Client: The target is a nucleotide pyrophosphohydrolase from Lactobacillaceae, with this sequence: MDNEIIKKLIEFRDEREWSKYHTLKNLAISVNLEASEILEFFQWKDDLENDEKEQISEEIADTLIYLLYMCEKLDVNPNEIILNKIMKNKQRKWEKLENDERCNN

The starting binder is an antibody Fv, numbered sequentially along each chain: VH: QVQLQQSGPELVRPGASVKMSCKASGYTFTVAAMHWVKQRPGQALEWIGMIFLQAPYSTLNQKFRGKATLNVDKSSNTAYMQLSSLTSEDSAVYYCARFGLKSAYWGQGTTLTVSS VL: DIQMTQSPASLSASVGETVTITCRASENIYSDLTWYQQKQGKSPQLLVYNADSLAEGVPSRFSGSGSGTQFSLKINSLQPEDFGGYFCQHDHNFRYTFGGGTKLEVK

Co-folded model of the target and the binder:
């Protein structure tokens, strides 16, 4: 995640004086509500219509934006937490294979 | 509050190895990398590398490959750095640090003196 | 590796003056530039993050600016406690580098 995007999101929030509404609880609720908008595209069908790719992409963006505001609230770098989680997930798979030095760095 | 407590000063002979520690308090340590930084007297800071507490992942500045080794102990929230084949060029203050989006937390530093 | 060129290396100024310190990156680092103050014998203290955002508790006489490859830290109306070391840091693509530092001394 580019720090410039996070900087623009903070500026947008602050221009509207919304930081007081960005409690972790409110942000988590907003993430869930926006993720539900993604689900609505599949409520009565299995596939997207031809013209829905742009619309679902907007809801994906809204969900990501609220997740990034949560990262700001928690003072965590989204790139770091994602990389840490990816490496944790790889460790679970590697425990079944070999005990070699997979990560010598 | 996040707090980084480093191990005490070290006085060692050339050719030896040393292991220093950085104990973190504060729950955000478990999801963020621990960084290590070198500062010789009157010199600029040099980034050594970083390591995650919860995952077996570290990365080093190329300059420090073969010199530094980074480890963690998850149960004690402690990061470790080992320096090998010490020379007078390794005499410095070594910091551990955590970098958030809008914060930075530094340990108090560990002074290493390599002397005959 | 990205090279950070900080200038000046040393600067003399009087209380009440305004000073500017610069950092230049060897390639585009967007807004991923951090400014620190470091008093002699002490750990660094955060001043500015994301190039122009003041950290909590930092006086408004400090300001950061720039993006891309050119960045500045400005200190308006210097106070006695502002003398010491200053340096920049960048954190792009999980790589971290520091500028060479600026020693700000009382004239």
């Amino acid at each position: 995640m580019d720090n410039e995007i996070i900087k623009k999101l903070i500026e947008f929030r602050d221009e509207r004086e919304w930081s007081k509404y960005h409690t972790l609880k409110n942000l988590a609720i907003s993430v869930n509500l926006e993720a539900s908008e993604i689900l609505e595209f599949f409520q009565w069908k299995d596939d997207l219509e031809n013209d829905e790719k742009e619309q679902i992409s907007e809801e994906i963006a809204d969900t990501l934006i609220y997740l990034l505001y949560m990262c700001e609230k928690l003072d965590v770098n989204p790139n770091e937490i994602i990389l840490n989680k990816i490496m944790k997930n790889k460790q679970r798979k590697w425990e079944k294979l070999e005990n070699d030095e997979r990560c010598n760095n | 509050q996040v707090q980084l407590q480093q191990s005490g000063p070290e006085l060692v002979r050339p050719g030896a190895s040393v292991k220093m520690s950085c104990k973190a308090s504060g729950y955000t340590f478990t999801v963020a990398a621990m960084h290590w930084v070198k500062q010789r007297p009157g010199q600029a800071l040099e980034w050594i590398g970083m390591i995650f507490l919860q995952a077996p992942y570290s990365t080093l500045n190329q300059k420090f490959r073969g010199k530094a080794t980074l480890n963690v102990d998850k149960s004690s929230n402690t990061a470790y750095m080992q320096l090998s084949s010490l020379t007078s060029e390794d005499s410095a203050v070594y910091y551990c640090a955590r970098f958030g989006l809008k914060s930075a937390y530094w340990g108090q530093g560990t002074t290493l003196t390599v002397s005959s | 590796d990205i090279q950070m060129t900080q200038s000046p290396a040393s600067l003399s100024a009087s209380v009440g003056e305004t000073v500017t310190i610069t950092c230049r990156a060897s390639e585009n680092i967007y807004s991923d530039l951090t400014w620190y103050q470091q008093k002699q014998g002490k750990s660094p203290q955060l001043l500015v993050y994301n190039a122009d955002s003041l950290a909590e508790g930092v006086p408004s006489r400090f300001s950061g600016s720039g993006s891309g490859t050119q960045f500045s830290l400005k200190i308006n109306s210097l106070q006695p406690e502002d003398f010491g070391g200053y340096f920049c840091q960048h954190d792009h693509n999980f790589r971290y580098t520091f500028g060479g530092g600026t020693k700000l001394e009382v004239k």

How does it sit?

Consultant: All structures and binding effects here are predictions from modelled interfaces, not measurements. Heavy F52, A55, P56 and Y57 lie along the target helix running through E80, L83 and M87, with light F94 alongside. Heavy L101 nestles among target I6, E72, V76, N77 and P78, while heavy K102 and S103 make polar contacts around E72 and D75. Light S31, D32 and D52 meet target E4, N3 and K7 respectively. This is our first reference, the best design so far, on which each mutant is built.

Client: What does heavy F52L + light D32S do?

Consultant: Heavy F52 rests against target E80, L83 and N84, and light D32 touches and hydrogen-bonds to N3. Predicted affinity is about the same, so the reference stays. Leucine keeps L83 and N84, and serine keeps the hydrogen bond, which may be enough.

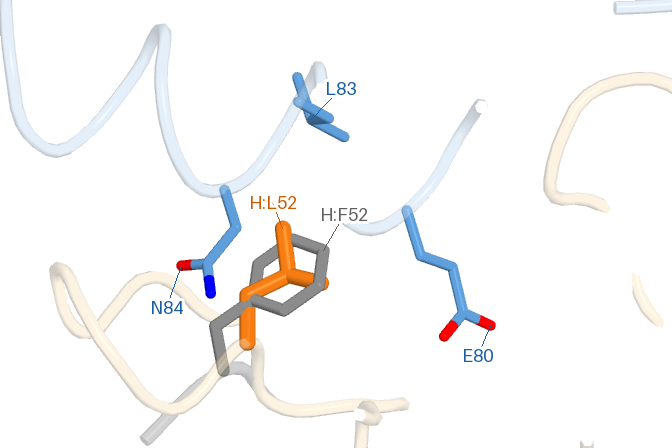
Heavy F52L near target E80, L83 and N84, with the old side chain gray, the new one orange and target residues blue. Only one of the repeated predictions is pictured each time, with dashes for its possible hydrogen bonds; the discussion ignores those that don't recur across predictions.

Client: And heavy F52I + Y105L?

Consultant: F52 covers that same patch, while Y105 has no consistent contact with the target. This is a far poorer predicted binder, with no reliable placement on the target. Isoleucine may fit badly, or Y105 may support its loop; the paired changes leave the cause open.

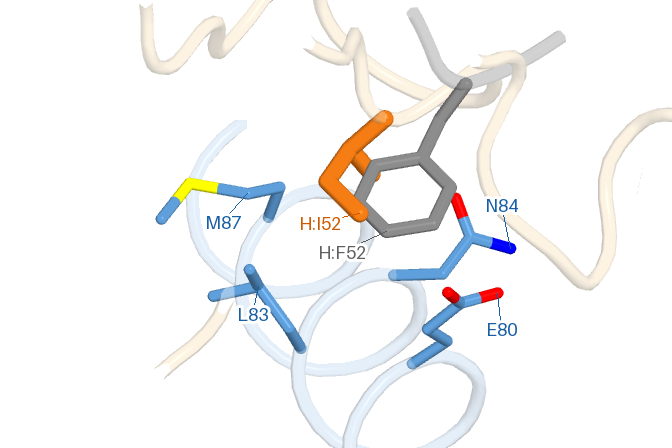
Heavy F52I with target E80, L83, N84 and M87.

Client: How about heavy A32S + F52L?

Consultant: A32 only grazes target E80, which F52 contacts along with L83 and N84. Affinity is expected to change little. Serine remains at the margin, and leucine again holds L83 and N84, suggesting that an aromatic ring is not essential at heavy 52.

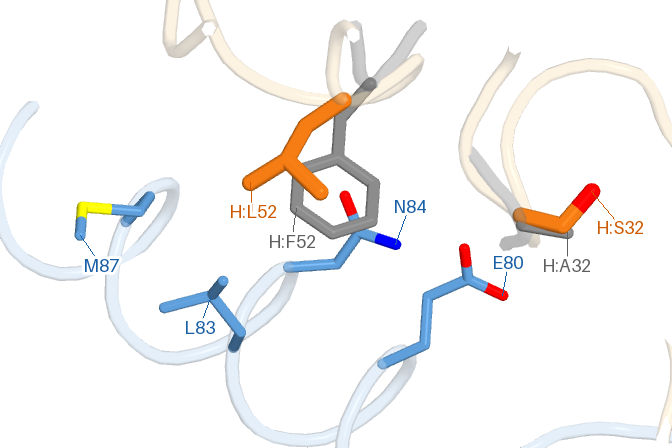
Heavy F52L and A32S with target E80, L83, N84 and M87.

Client: What happens with heavy Q54G?

Consultant: Q54 brushes target N84, K88 and Q91. The mutant is a comparable predicted binder and is not kept. Glycine still skims N84 and K88, so the glutamine side chain probably contributes little.

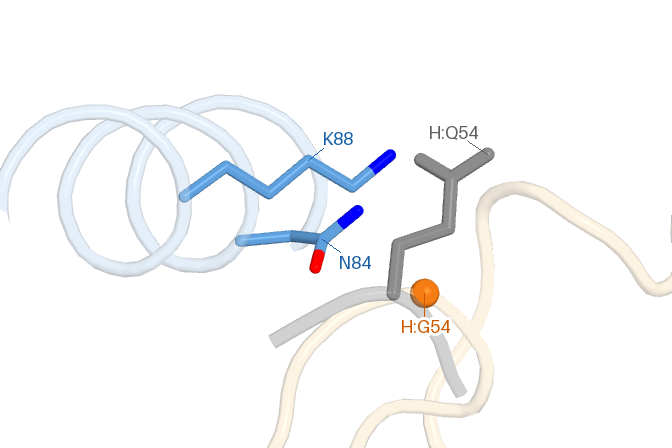
Heavy Q54G beside target N84 and K88.

Client: What about light N50W?

Consultant: N50 makes only faint contact with target N3 and K7. The change is expected to enhance affinity, and this mutant becomes the reference. Tryptophan lies against N3, I6, K7 and I10, with a hydrogen bond to K7 involving backbone. Its broad ring probably covers nonpolar helix surface beyond asparagine's reach. Heavy L101 also gains contact with target D75.

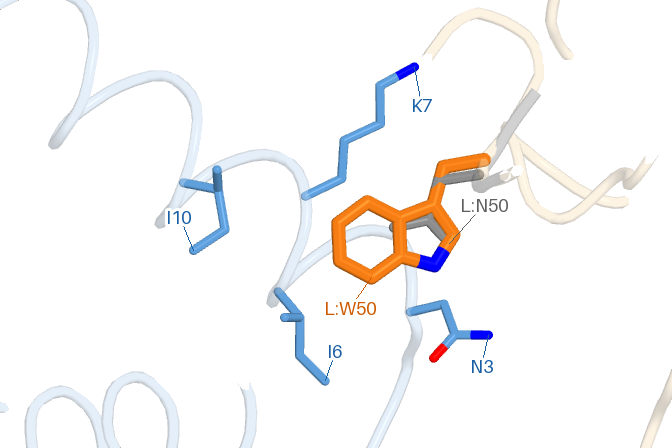
Light N50W with target N3, I6, K7 and I10.

Client: And heavy Q54G on this reference?

Consultant: Here Q54 lightly touches target N84 and K88. Predicted affinity again holds steady. Glycine has the same marginal contacts, consistent with a position at the rim.

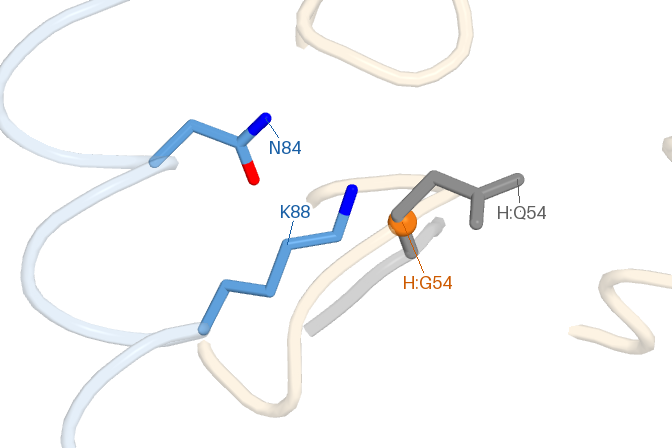
Heavy Q54G with target N84 and K88.

Client: What does heavy P56M do?

Consultant: In the reference, P56 just reaches target Q91. No real change in affinity is expected, and proline stays. Methionine finds no lasting contact, so its length apparently goes unused.

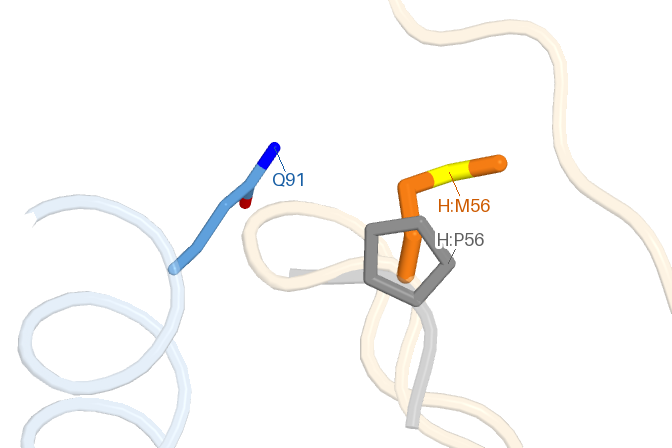
Heavy P56M near target Q91.

Client: How does light D32S + W50N fare?

Consultant: D32 hydrogen-bonds to target N3, and W50 spans N3, I6, K7 and I10. The pair is expected to reduce affinity. Both new residues hydrogen-bond to N3, but the nonpolar coverage disappears. Losing tryptophan is the likelier cause, given its earlier effect alone, though serine may contribute.

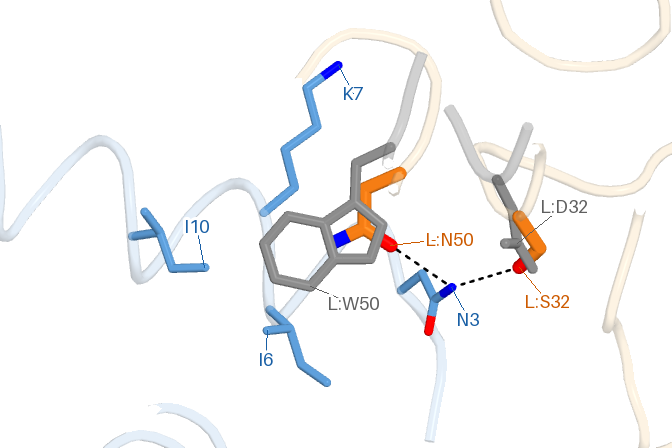
Light W50N and D32S with target N3, I6, K7 and I10.

Client: And light F94V?

Consultant: F94 sits against target N79, E80 and L83. Valine makes a poorer predicted binder. It retains only N79, probably being too short to reach the others, and a new hydrogen bond from light Y96 to target E80 does not make up the loss.

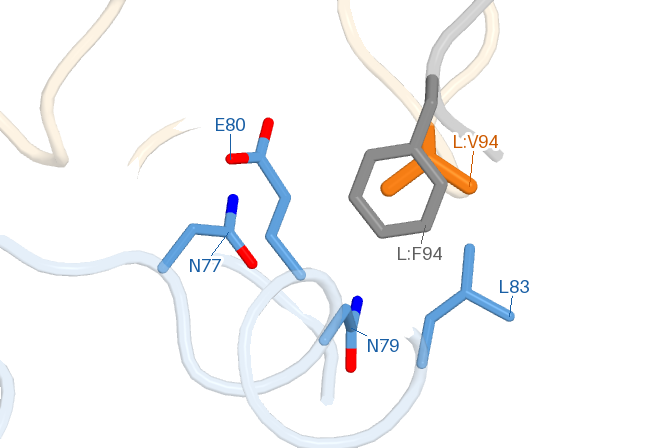
Light F94V with target N77, N79, E80 and L83.

Client: What about heavy L101V?

Consultant: L101 touches target I6, E72, D75, V76 and N77, and has backbone hydrogen bonding with D75. This change is expected to reduce affinity sharply. Valine keeps V76, N77 and some bonding to D75, but loses I6, E72 and the backbone-to-backbone bond. Both residues are hydrophobic, so leucine's reach and shape seem to be what matter.

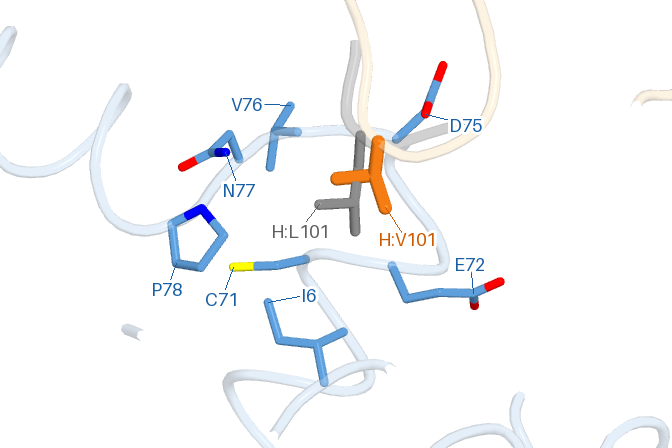
Heavy L101V with target I6, C71, E72, D75, V76, N77 and P78.

Client: What comes of heavy A32L?

Consultant: A32 scarcely meets target E80. The mutant is a better predicted binder and takes over as the reference. Leucine presses against E80, while heavy P56 gains target M87 and heavy Y57 regains L83. Glutamate has a nonpolar stem, and filling the space beside it may seat the heavy chain more snugly.

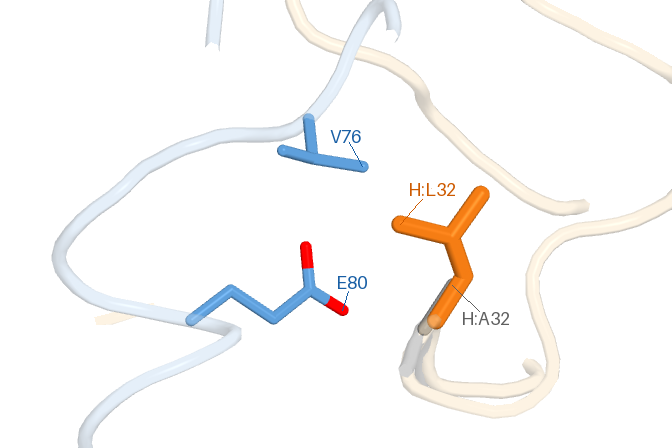
Heavy A32L with target V76 and E80.

Client: And heavy G100A + light S53T?

Consultant: Heavy G100 grazes target D75, and light S53 has no regular contact. Together the changes are expected to enhance affinity, and both enter the reference. Alanine only brushes D75 and threonine K7, but heavy R98 gains a salt bridge to target E80. The added methyl groups might steady their loops, although the direct contacts explain little and neither change can be credited alone.

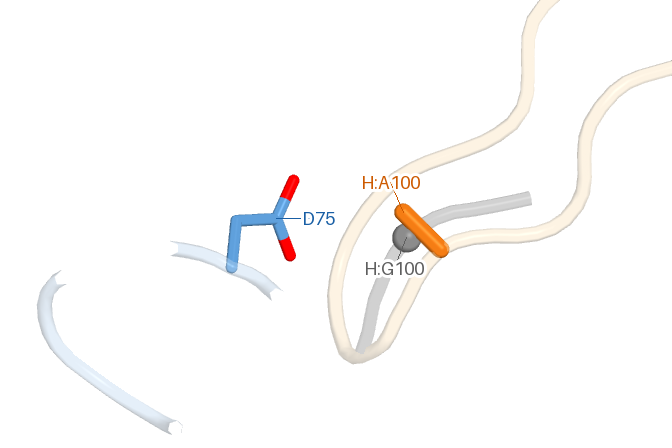
Heavy G100A beside target D75.

Client: What does heavy A33R + F52Y do?

Consultant: A33 is in marginal contact with target E80, and F52 lies on E80, L83 and N84. Affinity is expected to fall. Arginine forms a salt bridge with E80, but tyrosine keeps only L83 and N84. Heavy P56 also loses target M87, heavy Y57 loses L83, and light F94 loses E80. The lost packing may outweigh the new charge pair, with either change potentially responsible.

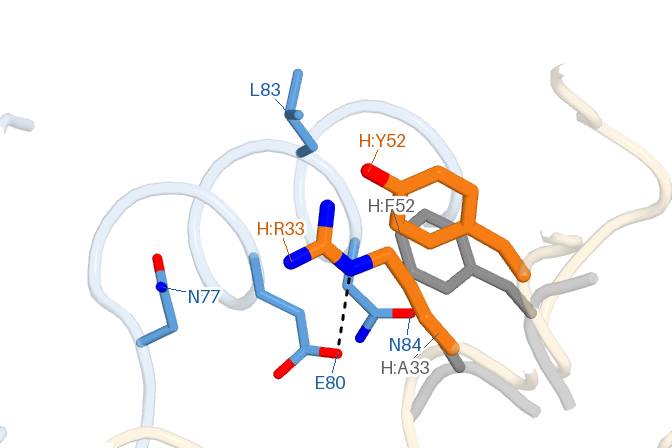
Heavy F52Y and A33R with target N77, E80, L83 and N84.

Client: And heavy F52K alone?

Consultant: It replaces the ring lying against target E80, L83 and N84. The result is a much poorer predicted binder. Lysine touches only N84, the antibody shifts, and heavy L32 loses target E80 and I81. A charged group probably suits the surface around L83 badly, even with a glutamate nearby.

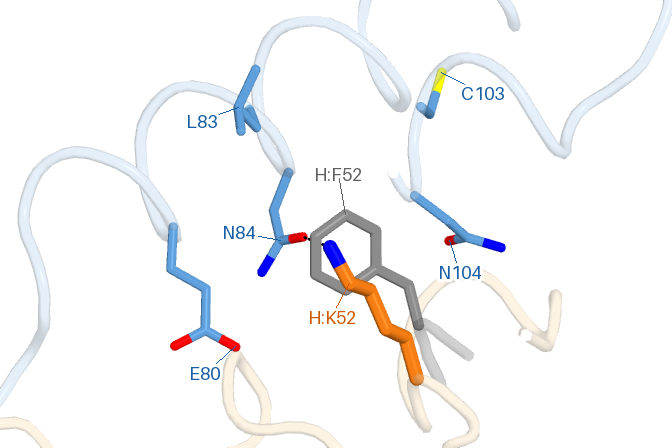
Heavy F52K with target E80, L83, N84, C103 and N104.

Client: How about heavy F99Y + light D32E?

Consultant: Heavy F99 skims target E80, and light D32 hydrogen-bonds to N3. A large drop in affinity is predicted. Glutamate loses that bond and approaches target D2, where like charges may repel. Tyrosine remains marginal, but the salt bridge from heavy R98 to E80 disappears. Either change could be the cause.

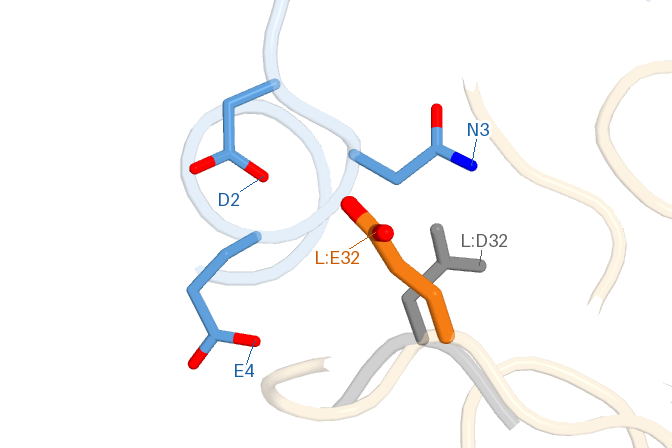
Light D32E with target D2, N3 and E4.

Client: What happens with light D52S?

Consultant: D52 forms a salt bridge with target K7. Predicted affinity is essentially unchanged, so the reference stands. Serine hydrogen-bonds to K7 instead, suggesting that a neutral polar partner is sufficient.

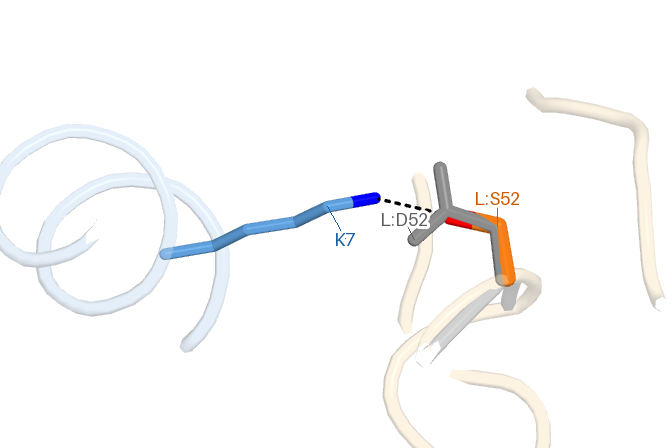
Light D52S beside target K7.

Client: Which design comes out best overall?

Consultant: The one carrying heavy A32L + G100A and light N50W + S53T. It is a far better predicted binder than the start, with a confidently modelled interface. Its sequence is: VH: QVQLQQSGPELVRPGASVKMSCKASGYTFTVLAMHWVKQRPGQALEWIGMIFLQAPYSTLNQKFRGKATLNVDKSSNTAYMQLSSLTSEDSAVYYCARFALKSAYWGQGTTLTVSS VL: DIQMTQSPASLSASVGETVTITCRASENIYSDLTWYQQKQGKSPQLLVYWADTLAEGVPSRFSGSGSGTQFSLKINSLQPEDFGGYFCQHDHNFRYTFGGGTKLEVK

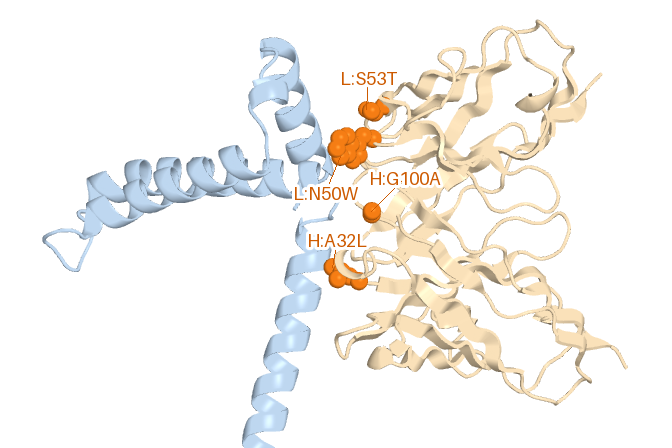
The whole final complex, with the target pale blue, the binder pale orange and side chains that differ from the start as orange spheres.

Client: So what does this target want from a binder?

Consultant: The predictions favor well-fitted hydrophobic side chains. These are tryptophan at light 50 over target I6, K7 and I10, leucine at heavy 101 reaching I6 and E72, and leucine at heavy 32 against E80. Around target L83, they favor phenylalanine at light 94 and at heavy 52, where leucine also appears tolerated. Heavy A100 and light T53 are favored as a pair.

Polar contacts surround this packing: heavy R98 with target E80, heavy K102 and S103 with E72 and D75, and light 32 and 52 with N3 and K7. Aspartate or serine serves at light 52, and heavy 54 and 56 tolerate the replacements tried.

The predictions argue against shortening heavy L101 or light F94 to valine, and against lysine at heavy 52. Heavy F52I + Y105L, heavy A33R + F52Y and heavy F99Y + light D32E are also disfavored, though only as pairs. In these models, a new hydrogen bond or salt bridge tends not to compensate for lost packing.